Designing a nanobody against a Clostridium sigma-70 region 4 protein

The target is a Clostridium protein containing an RNA polymerase sigma-70 region 4 domain, and the sequence used may cover only one domain.

Target sequence: MNYSEVKNMLYNYKYLKIKLNDINLILNSNIDIGIDKEKLRSIKPIIENKLQIINNAIDVLDPKEKELVDYIFFNKGKNRHFAIKNNIDESTVGRRKRKIINKLTTLITQ

The binder is a nanobody of 123 residues. Both chains are numbered sequentially, with no antibody numbering scheme.

Starting binder: QVQLQESGGGLVQAGGSLRLSCTASGRTFFANRMGWFRQAPGKEREFVATVNLNSGSTDYADSVKGRFTISRDNAKNTVYLQMNSLKPEDTAVYYCAASEGFYAGRVEYYGYWGQGTQVTVSS

Computed backbone of the complex, before any changes:
């Protein structure tokens, strides 16, 4: 994954988890709703691998970096509110966001 | 959507042990961390222990480190808190909590909570 893909993955993290759960519900269901289950079986491991890769990389982050990921990327929190909560400038939040994406990109590509 | 049910609380003498359990039901796929917080009368709810459900990595409050052990059984959607060498200061209501994030140490990052189980340690 490159920088842009990691950023996109962080902002869409919860969506990917929901999508994986929906695929699992469909594949474990006996109800035929006109969905191509073989296509879902081919997509499932791709999503699982992406989530495993990003989960492992995020777990290496320090606690303050993890807090920013949770607040900003996962919960779509505003930079201004995170800055106030942590007694830092809003511009510092922007810089920390970019540093985290760069660090995760490096961890994933290494 | 996630329901958490604690069990295993009770009365125990100082120096004794208890094992707490927390079983998650519902859409547990959202949780990346589960853990334990506690609240003594007149005090704020405080962090005790947490485990990353993906990696198995753990974090502990300094006050319980070396005495308490958190573990997981992902097949049963259950986490355990083994509490050894209990002290009267450990007396509290213990709450199971789950988080969709990765940050361990703050109450506000845990979106799912059980009803609590009382632990009482007598001297």
């Amino acid at each position: 994954m490159n920088y842009s893909e990691v950023k996109n993955m962080l902002y869409n993290y919860k969506y990917l988890k929901i999508k994986l759960n929906d695929i699992n519900l469909i594949l474990n269901s006996n109800i035929d709703i006109g969905i191509d289950k073989e296509k879902l079986r081919s997509i499932k491991p791709i999503i699982e691998n992406k989530l495993q890769i990003i989960n492992n990389a995020i777990d290496v982050l320090d606690p303050k970096e993890k807090e920013l990921v949770d607040y900003i990327f996962f919960n779509k929190g505003k930079n201004r509110h995170f800055a106030i909560k942590n007694n830092i400038d809003e511009s510092t939040v922007g810089r920390r966001k970019r540093k985290i994406i760069n660090k995760l990109t490096t961890l994933i590509t290494q | 959507q996630v329901q958490l049910q604690e069990s295993g609380g009770g009365l125990v003498q100082a120096g004794g042990s208890l094992r707490l359990s927390c079983t998650a039901s519902g859409r547990t796929f959202f949780a990346n961390r589960m853990g334990w917080f506690r609240q003594a009368p007149g005090k704020e709810r405080e962090f005790v222990a947490t485990v990353n459900l993906n990696s198995g990595s753990t974090d502990y409050a300094d006050s319980v480190k070396g005495r308490f052990t958190i573990s997981r059984d992902n097949a049963k959607n259950t986490v355990y808190l083994q509490m050894n060498s209990l002290k009267p200061e450990d007396t509290a209501v213990y709450y199971c909590a789950a988080s969709e994030g990765f940050y361990a140490g703050r109450v506000e990052y845990y979106g799912y909570w059980g009803q609590g189980t009382q632990v009482t340690v007598s001297s």

The site is helical. The binder's CDR1 lies near target K17, CDR2 near D59, and CDR3 near E67 and D70. Every structure and binding effect here is a computer model's judgment of the interface, and none is measured. Each variant is built on the best design so far, the incumbent, and compared with it.

We begin in CDR3 with F102→Y and Y103→F. Binder F102 packs against target Y13, N55, I58, K66 and F74, and Y103 against P63, K66 and E67. Both hydrogen-bond to D70 through their backbones. Is it correct to say that this variant is predicted to outperform the incumbent?

Result: Incorrect; it falls far behind. The model cannot place it reliably. A hydroxyl may be hard to bury at 102, but the two changes cannot be separated.

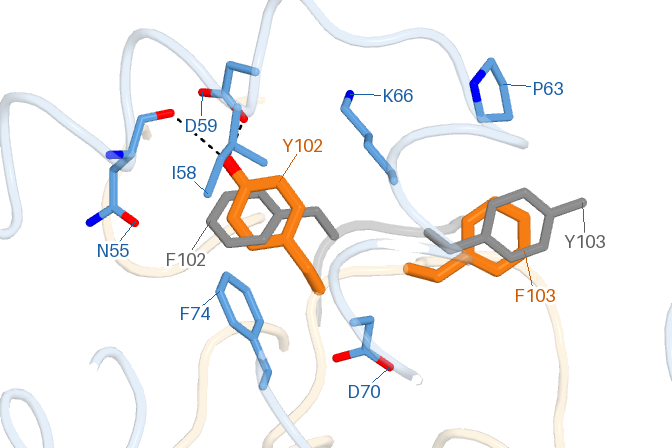
Binder F102→Y and Y103→F near target N55, I58, P63, K66, D70 and F74, with old side chains gray, new ones orange and target residues blue. In every panel, a dashed line is a polar contact in that particular model; the discussion ignores those that don't recur across predictions.

Next, F102→L comes with Y109→P. Binder Y109, also in CDR3, hydrogen-bonds to target E67 and lies against E67, D70 and Y71. What is the predicted binding consequence?

Result: Decline, and a steep one. No dependable binding mode emerges. Two aromatic rings go at once, and proline may also distort the loop.

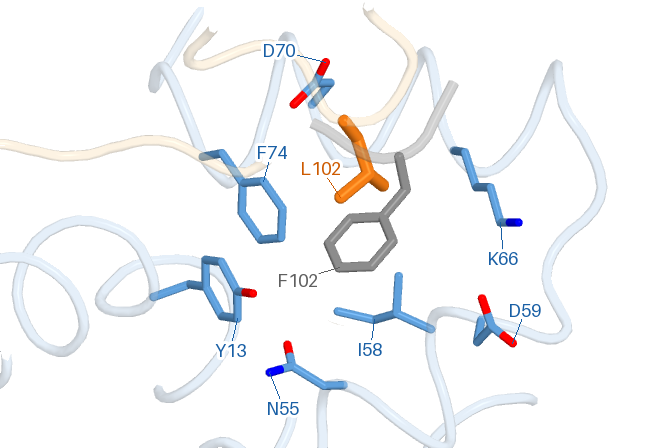
F102→L near target Y13, N55, I58, K66, D70 and F74.

Suppose F102→L is paired with Y109→K, putting a positive charge where tyrosine meets the target's acidic E67 and D70. Would the model call that a gain or a loss?

Result: A loss. The placement is again uncertain, and any attraction the lysine offers seems insufficient to offset the missing rings.

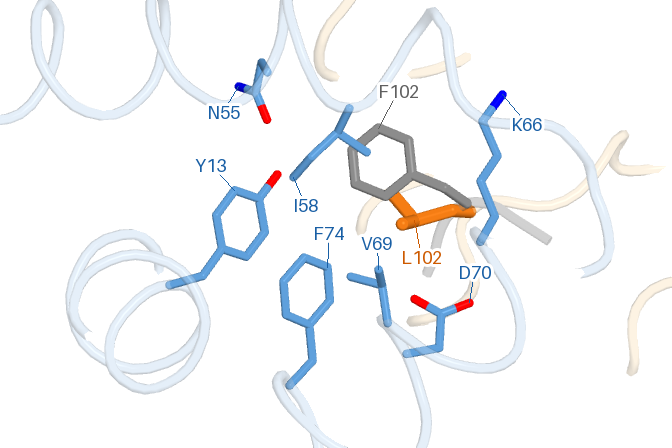
F102→L near target Y13, I58, K66, V69, D70 and F74.

Binder G101, in CDR3, only grazes target D70 and F74. Should we expect G101→S to outperform the incumbent?

Result: No; it is predicted to do far worse, with no settled position on the target. Glycine may allow a backbone turn or a close approach that serine cannot.

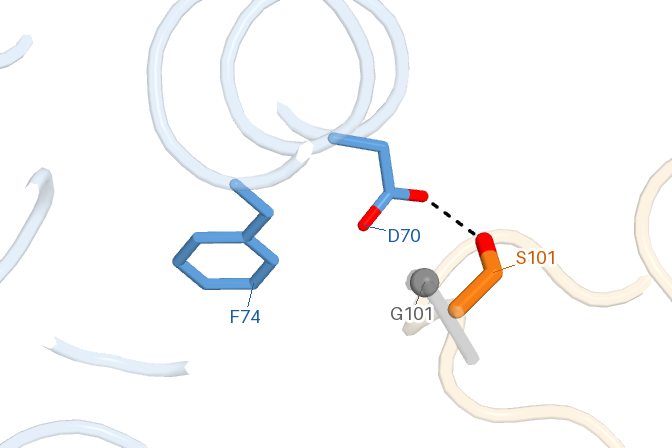
G101→S beside target D70 and F74.

Now take A31→L with Y109→E. Binder A31, in CDR1, just brushes target K17, while Y109 has its hydrogen bond and packing around E67. What verdict describes the computed effect?

Result: None. L31 still only brushes K17, and E109 gives up the tyrosine's contacts to sit near the like-charged D70. Binder E100 loses its salt bridge to target K14, while F29 and F30 make new contacts that may compensate.

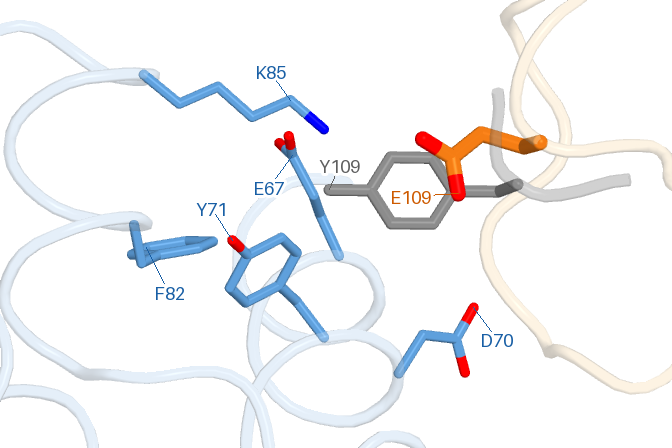
Y109→E near target E67, D70, Y71, F82 and K85.

Binder R106, in CDR3, forms a salt bridge with target E67 but also lies near the positive K85. Would R106→I be a predicted gain or loss?

Result: A loss. The model is unsure where this variant sits. A branched hydrophobic side chain may be a poor match for such charged surroundings.

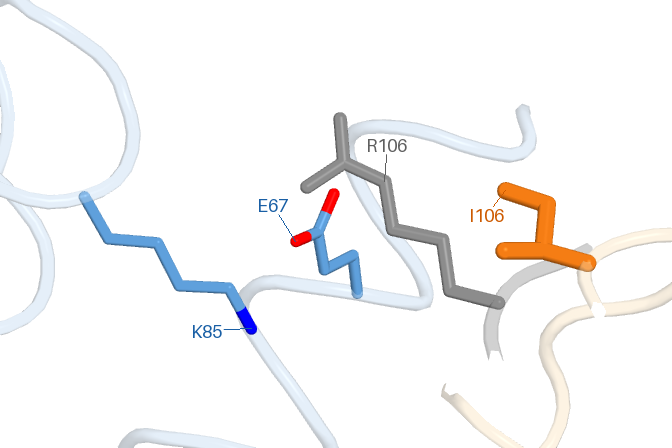
R106→I near target E67 and K85.

Consider F29→Y in CDR1 with S55→N in CDR2. Binder F29 rests on target K17, I18 and N21, with a backbone hydrogen bond to K17, and S55 hydrogen-bonds to D59. Is it correct that the pair improves predicted binding?

Result: Incorrect; performance is on par. Both hydrogen bonds survive, and Y29 still covers I18 and N21. The replacements appear to do much the same jobs.

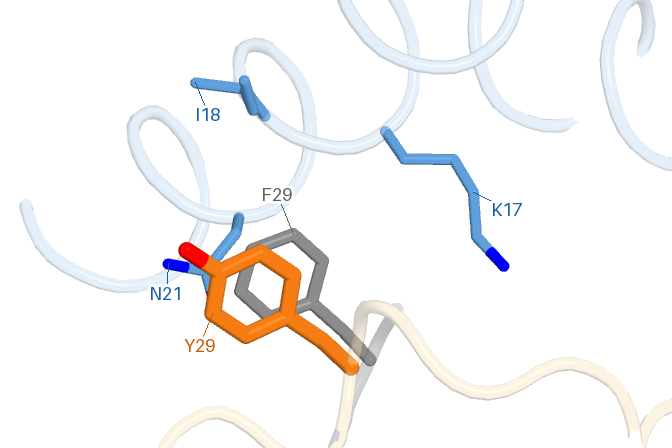
F29→Y against target K17, I18 and N21.

F29→M with F102→G replaces both the ring on target I18 and the ring on I58 and F74. How would you sum up the modelled consequence?

Result: Decline, a large one. No trustworthy arrangement is found. Glycine probably leaves the space around 102 empty, though methionine may share the blame.

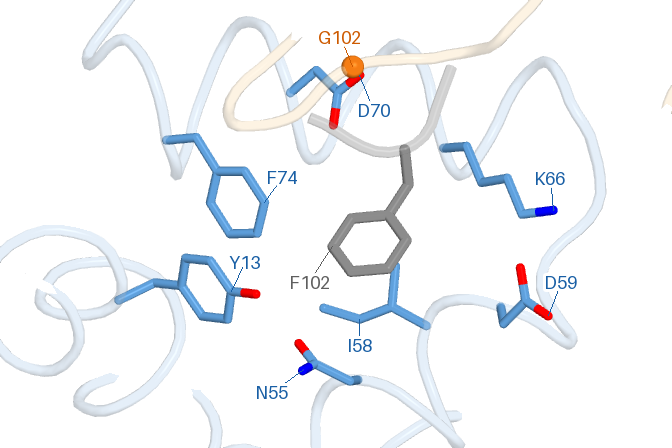
F102→G, laid onto the earlier design's pose, near target Y13, N55, I58, K66, D70 and F74.

Y103→A removes the binder ring that lies along target P63, K66 and E67. Do you expect a gain or a loss?

Result: A large predicted gain, and this variant becomes the incumbent. A103 keeps the backbone bond to D70 and still touches K66 and E67. The P63 contact goes, as does binder R106's salt bridge, which evidently is dispensable here. The contacts do not explain the gain; perhaps the smaller side chain lets the loop seat more easily.

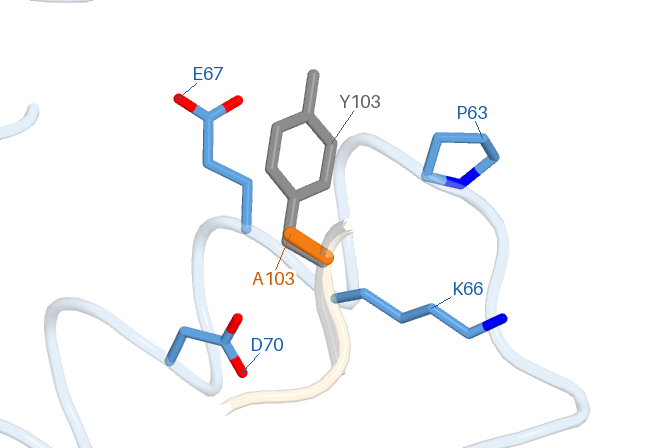
Y103→A beside target P63, K66, E67 and D70.

With A103 in place, F102→L is tried alone. The phenylalanine now contacts target N55, I58, K66 and F74. Is this variant predicted to outperform the incumbent?

Result: No; it underperforms badly. Leucine reaches I58, K66, V69, D70 and F74 and keeps the backbone bond. However, binder A103 loses its packing and N52 its hydrogen bond to target D59. The flat ring may position the surrounding interface in a way leucine cannot.

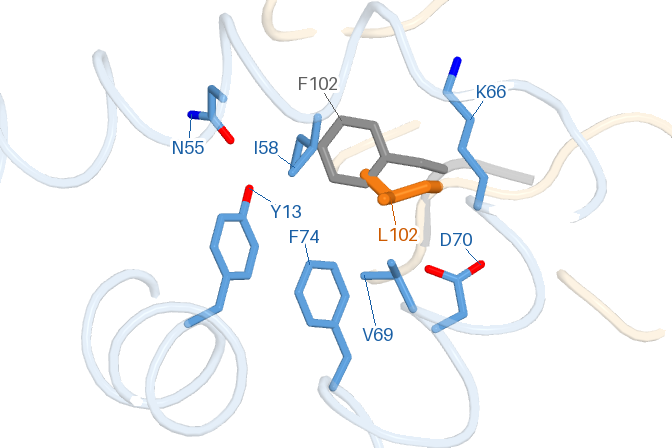
F102→L among target Y13, N55, I58, K66, V69, D70 and F74.

F29→Y returns, over target I18 and N21, together with N54→I. Binder N54, in CDR2, makes only glancing contact with target N55. What happens to predicted binding?

Result: Improvement, and both changes are carried forward. I54 packs against Q52 and N55. Binder A31 gains a backbone hydrogen bond to target K17, and binder N32 adds packing on Y13 and a hydrogen bond to N55. Isoleucine plausibly covers helix surface that asparagine left unused.

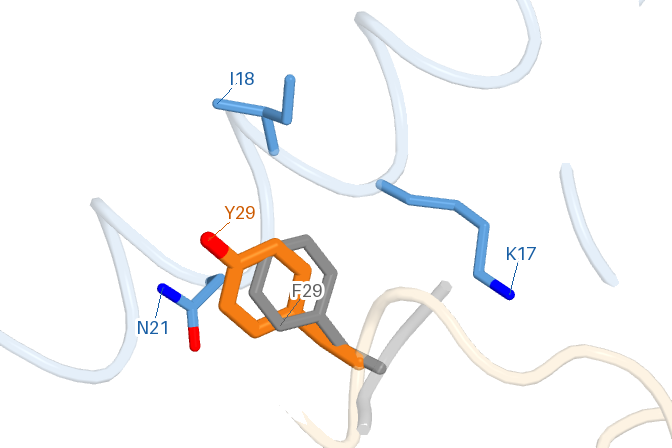
F29→Y alongside target K17, I18 and N21.

I54→Y and S57→F put two rings into CDR2, where isoleucine touches target Q52 and N55 and serine touches D59. Would that be a computed gain or loss?

Result: Neither one, so the incumbent stays. Y54 reaches K17, L51 and N55 and makes a backbone hydrogen bond with Q52, while F57 remains on D59. There seems to be room for bulk, but no net reward.

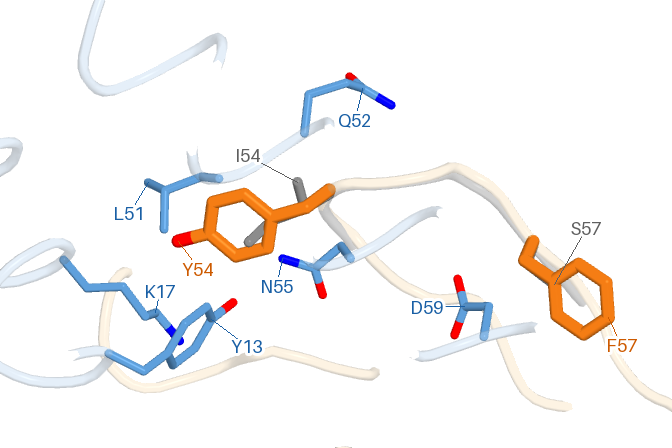
I54→Y and S57→F near target Y13, K17, L51, Q52, N55 and D59.

A31→I enlarges the binder residue whose backbone now bonds to target K17. Is it correct to expect tighter binding?

Result: Incorrect; the model rates it lower. That bond disappears, along with the one from binder N32 to target N55. Leucine was tolerated in an earlier pair, before these bonds formed, so the cost may come from branching near the backbone or from the loop's new fit.

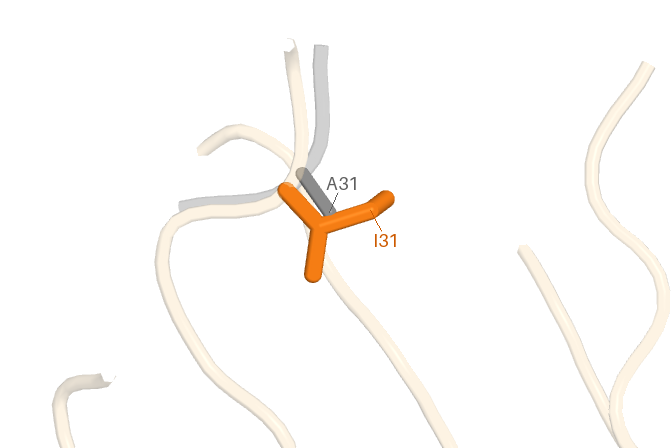
A31→I, with no target residue close enough to be drawn.

Y29→F takes the hydroxyl back off the binder ring on target I18 and N21. Which word describes the predicted consequence?

Result: None. The contacts are unchanged, and Y29 stays. Since the hydroxyl makes no evident difference, the earlier paired improvement probably came from N54→I.

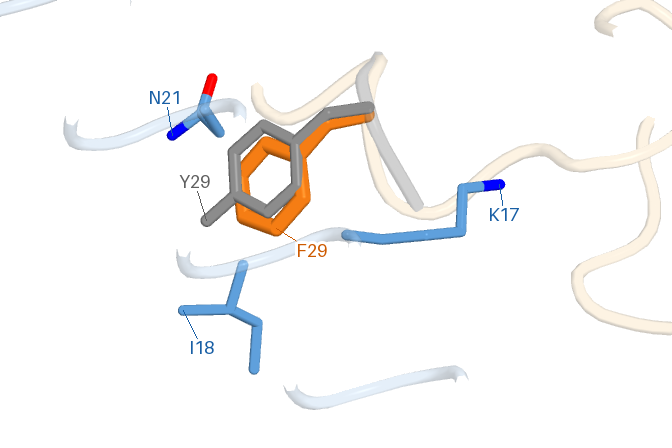
Y29→F against target K17, I18 and N21.

F30→L and V107→A shrink two peripheral binder residues. F30, in CDR1, now scarcely meets target K17, and V107, in CDR3, has no consistent target contact. Is the prediction a gain or a loss?

Result: A gain, giving a new incumbent with both changes. Neither residue adds a contact. Elsewhere, binder I54 reaches target L51 and E100 reaches F74, while F102 leaves N55 and F74 and picks up V69. The effect is presumably indirect, and neither change can take sole credit.

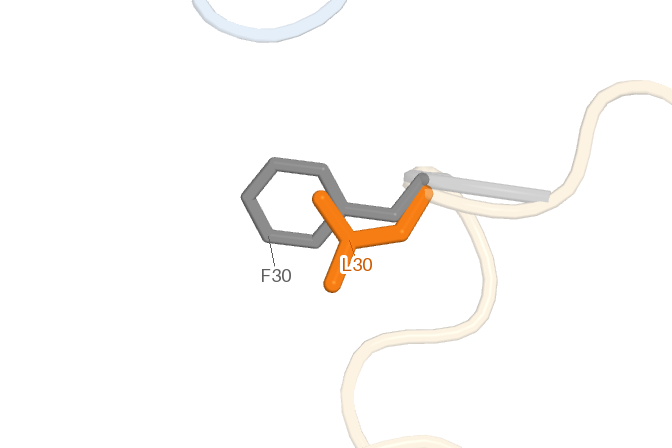
F30→L, with no target residue near enough to be shown.

Now try N52→K with Y109→P. Binder N52, in CDR2, hydrogen-bonds to target N55 and D59, and Y109 bonds to and packs against E67. Is this variant expected to outperform the incumbent?

Result: No; it is predicted to be far weaker, and its position is unresolved. Lysine could pair with D59 in principle, but may be too long to replace asparagine's bonds. Proline could also be responsible.

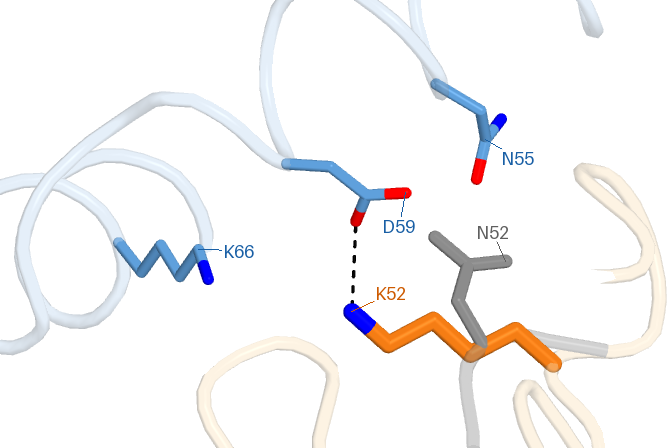
N52→K near target N55, D59 and K66.

The best design overall carries F29→Y, F30→L, N54→I, Y103→A and V107→A. Its predicted binding is far better than the starting binder's, and its interface is modelled with confidence.

Final binder: QVQLQESGGGLVQAGGSLRLSCTASGRTYLANRMGWFRQAPGKEREFVATVNLISGSTDYADSVKGRFTISRDNAKNTVYLQMNSLKPEDTAVYYCAASEGFAAGRAEYYGYWGQGTQVTVSS

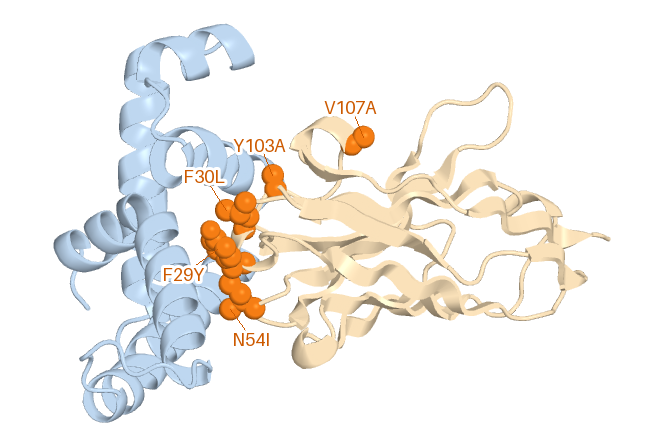
The whole final complex, with the target pale blue, the binder pale orange and side chains that differ from the start as orange spheres.

So what does this target want? In CDR3, the predictions favor glycine at 101, phenylalanine at 102 against target Y13, I58, V69 and D70, and a small alanine at 103. The backbones of 102 and 103 both bond to D70.

In CDR2, they favor a hydrophobic side chain at 54 over target L51 and N55, with compact polar residues at 52 and 55 bonding to D59. In CDR1, either phenylalanine or tyrosine serves at 29 over I18 and N21, alanine suits 31, and N32 bonds to Y13 and K17. Smaller residues at 30 and 107 help as a pair.

The predictions argue against replacing F102, since every variant that does so falls behind, and against serine at 101 or isoleucine at 31 or 106. Proline at 109 and lysine at 52 are also suspect, though both appear only alongside other changes.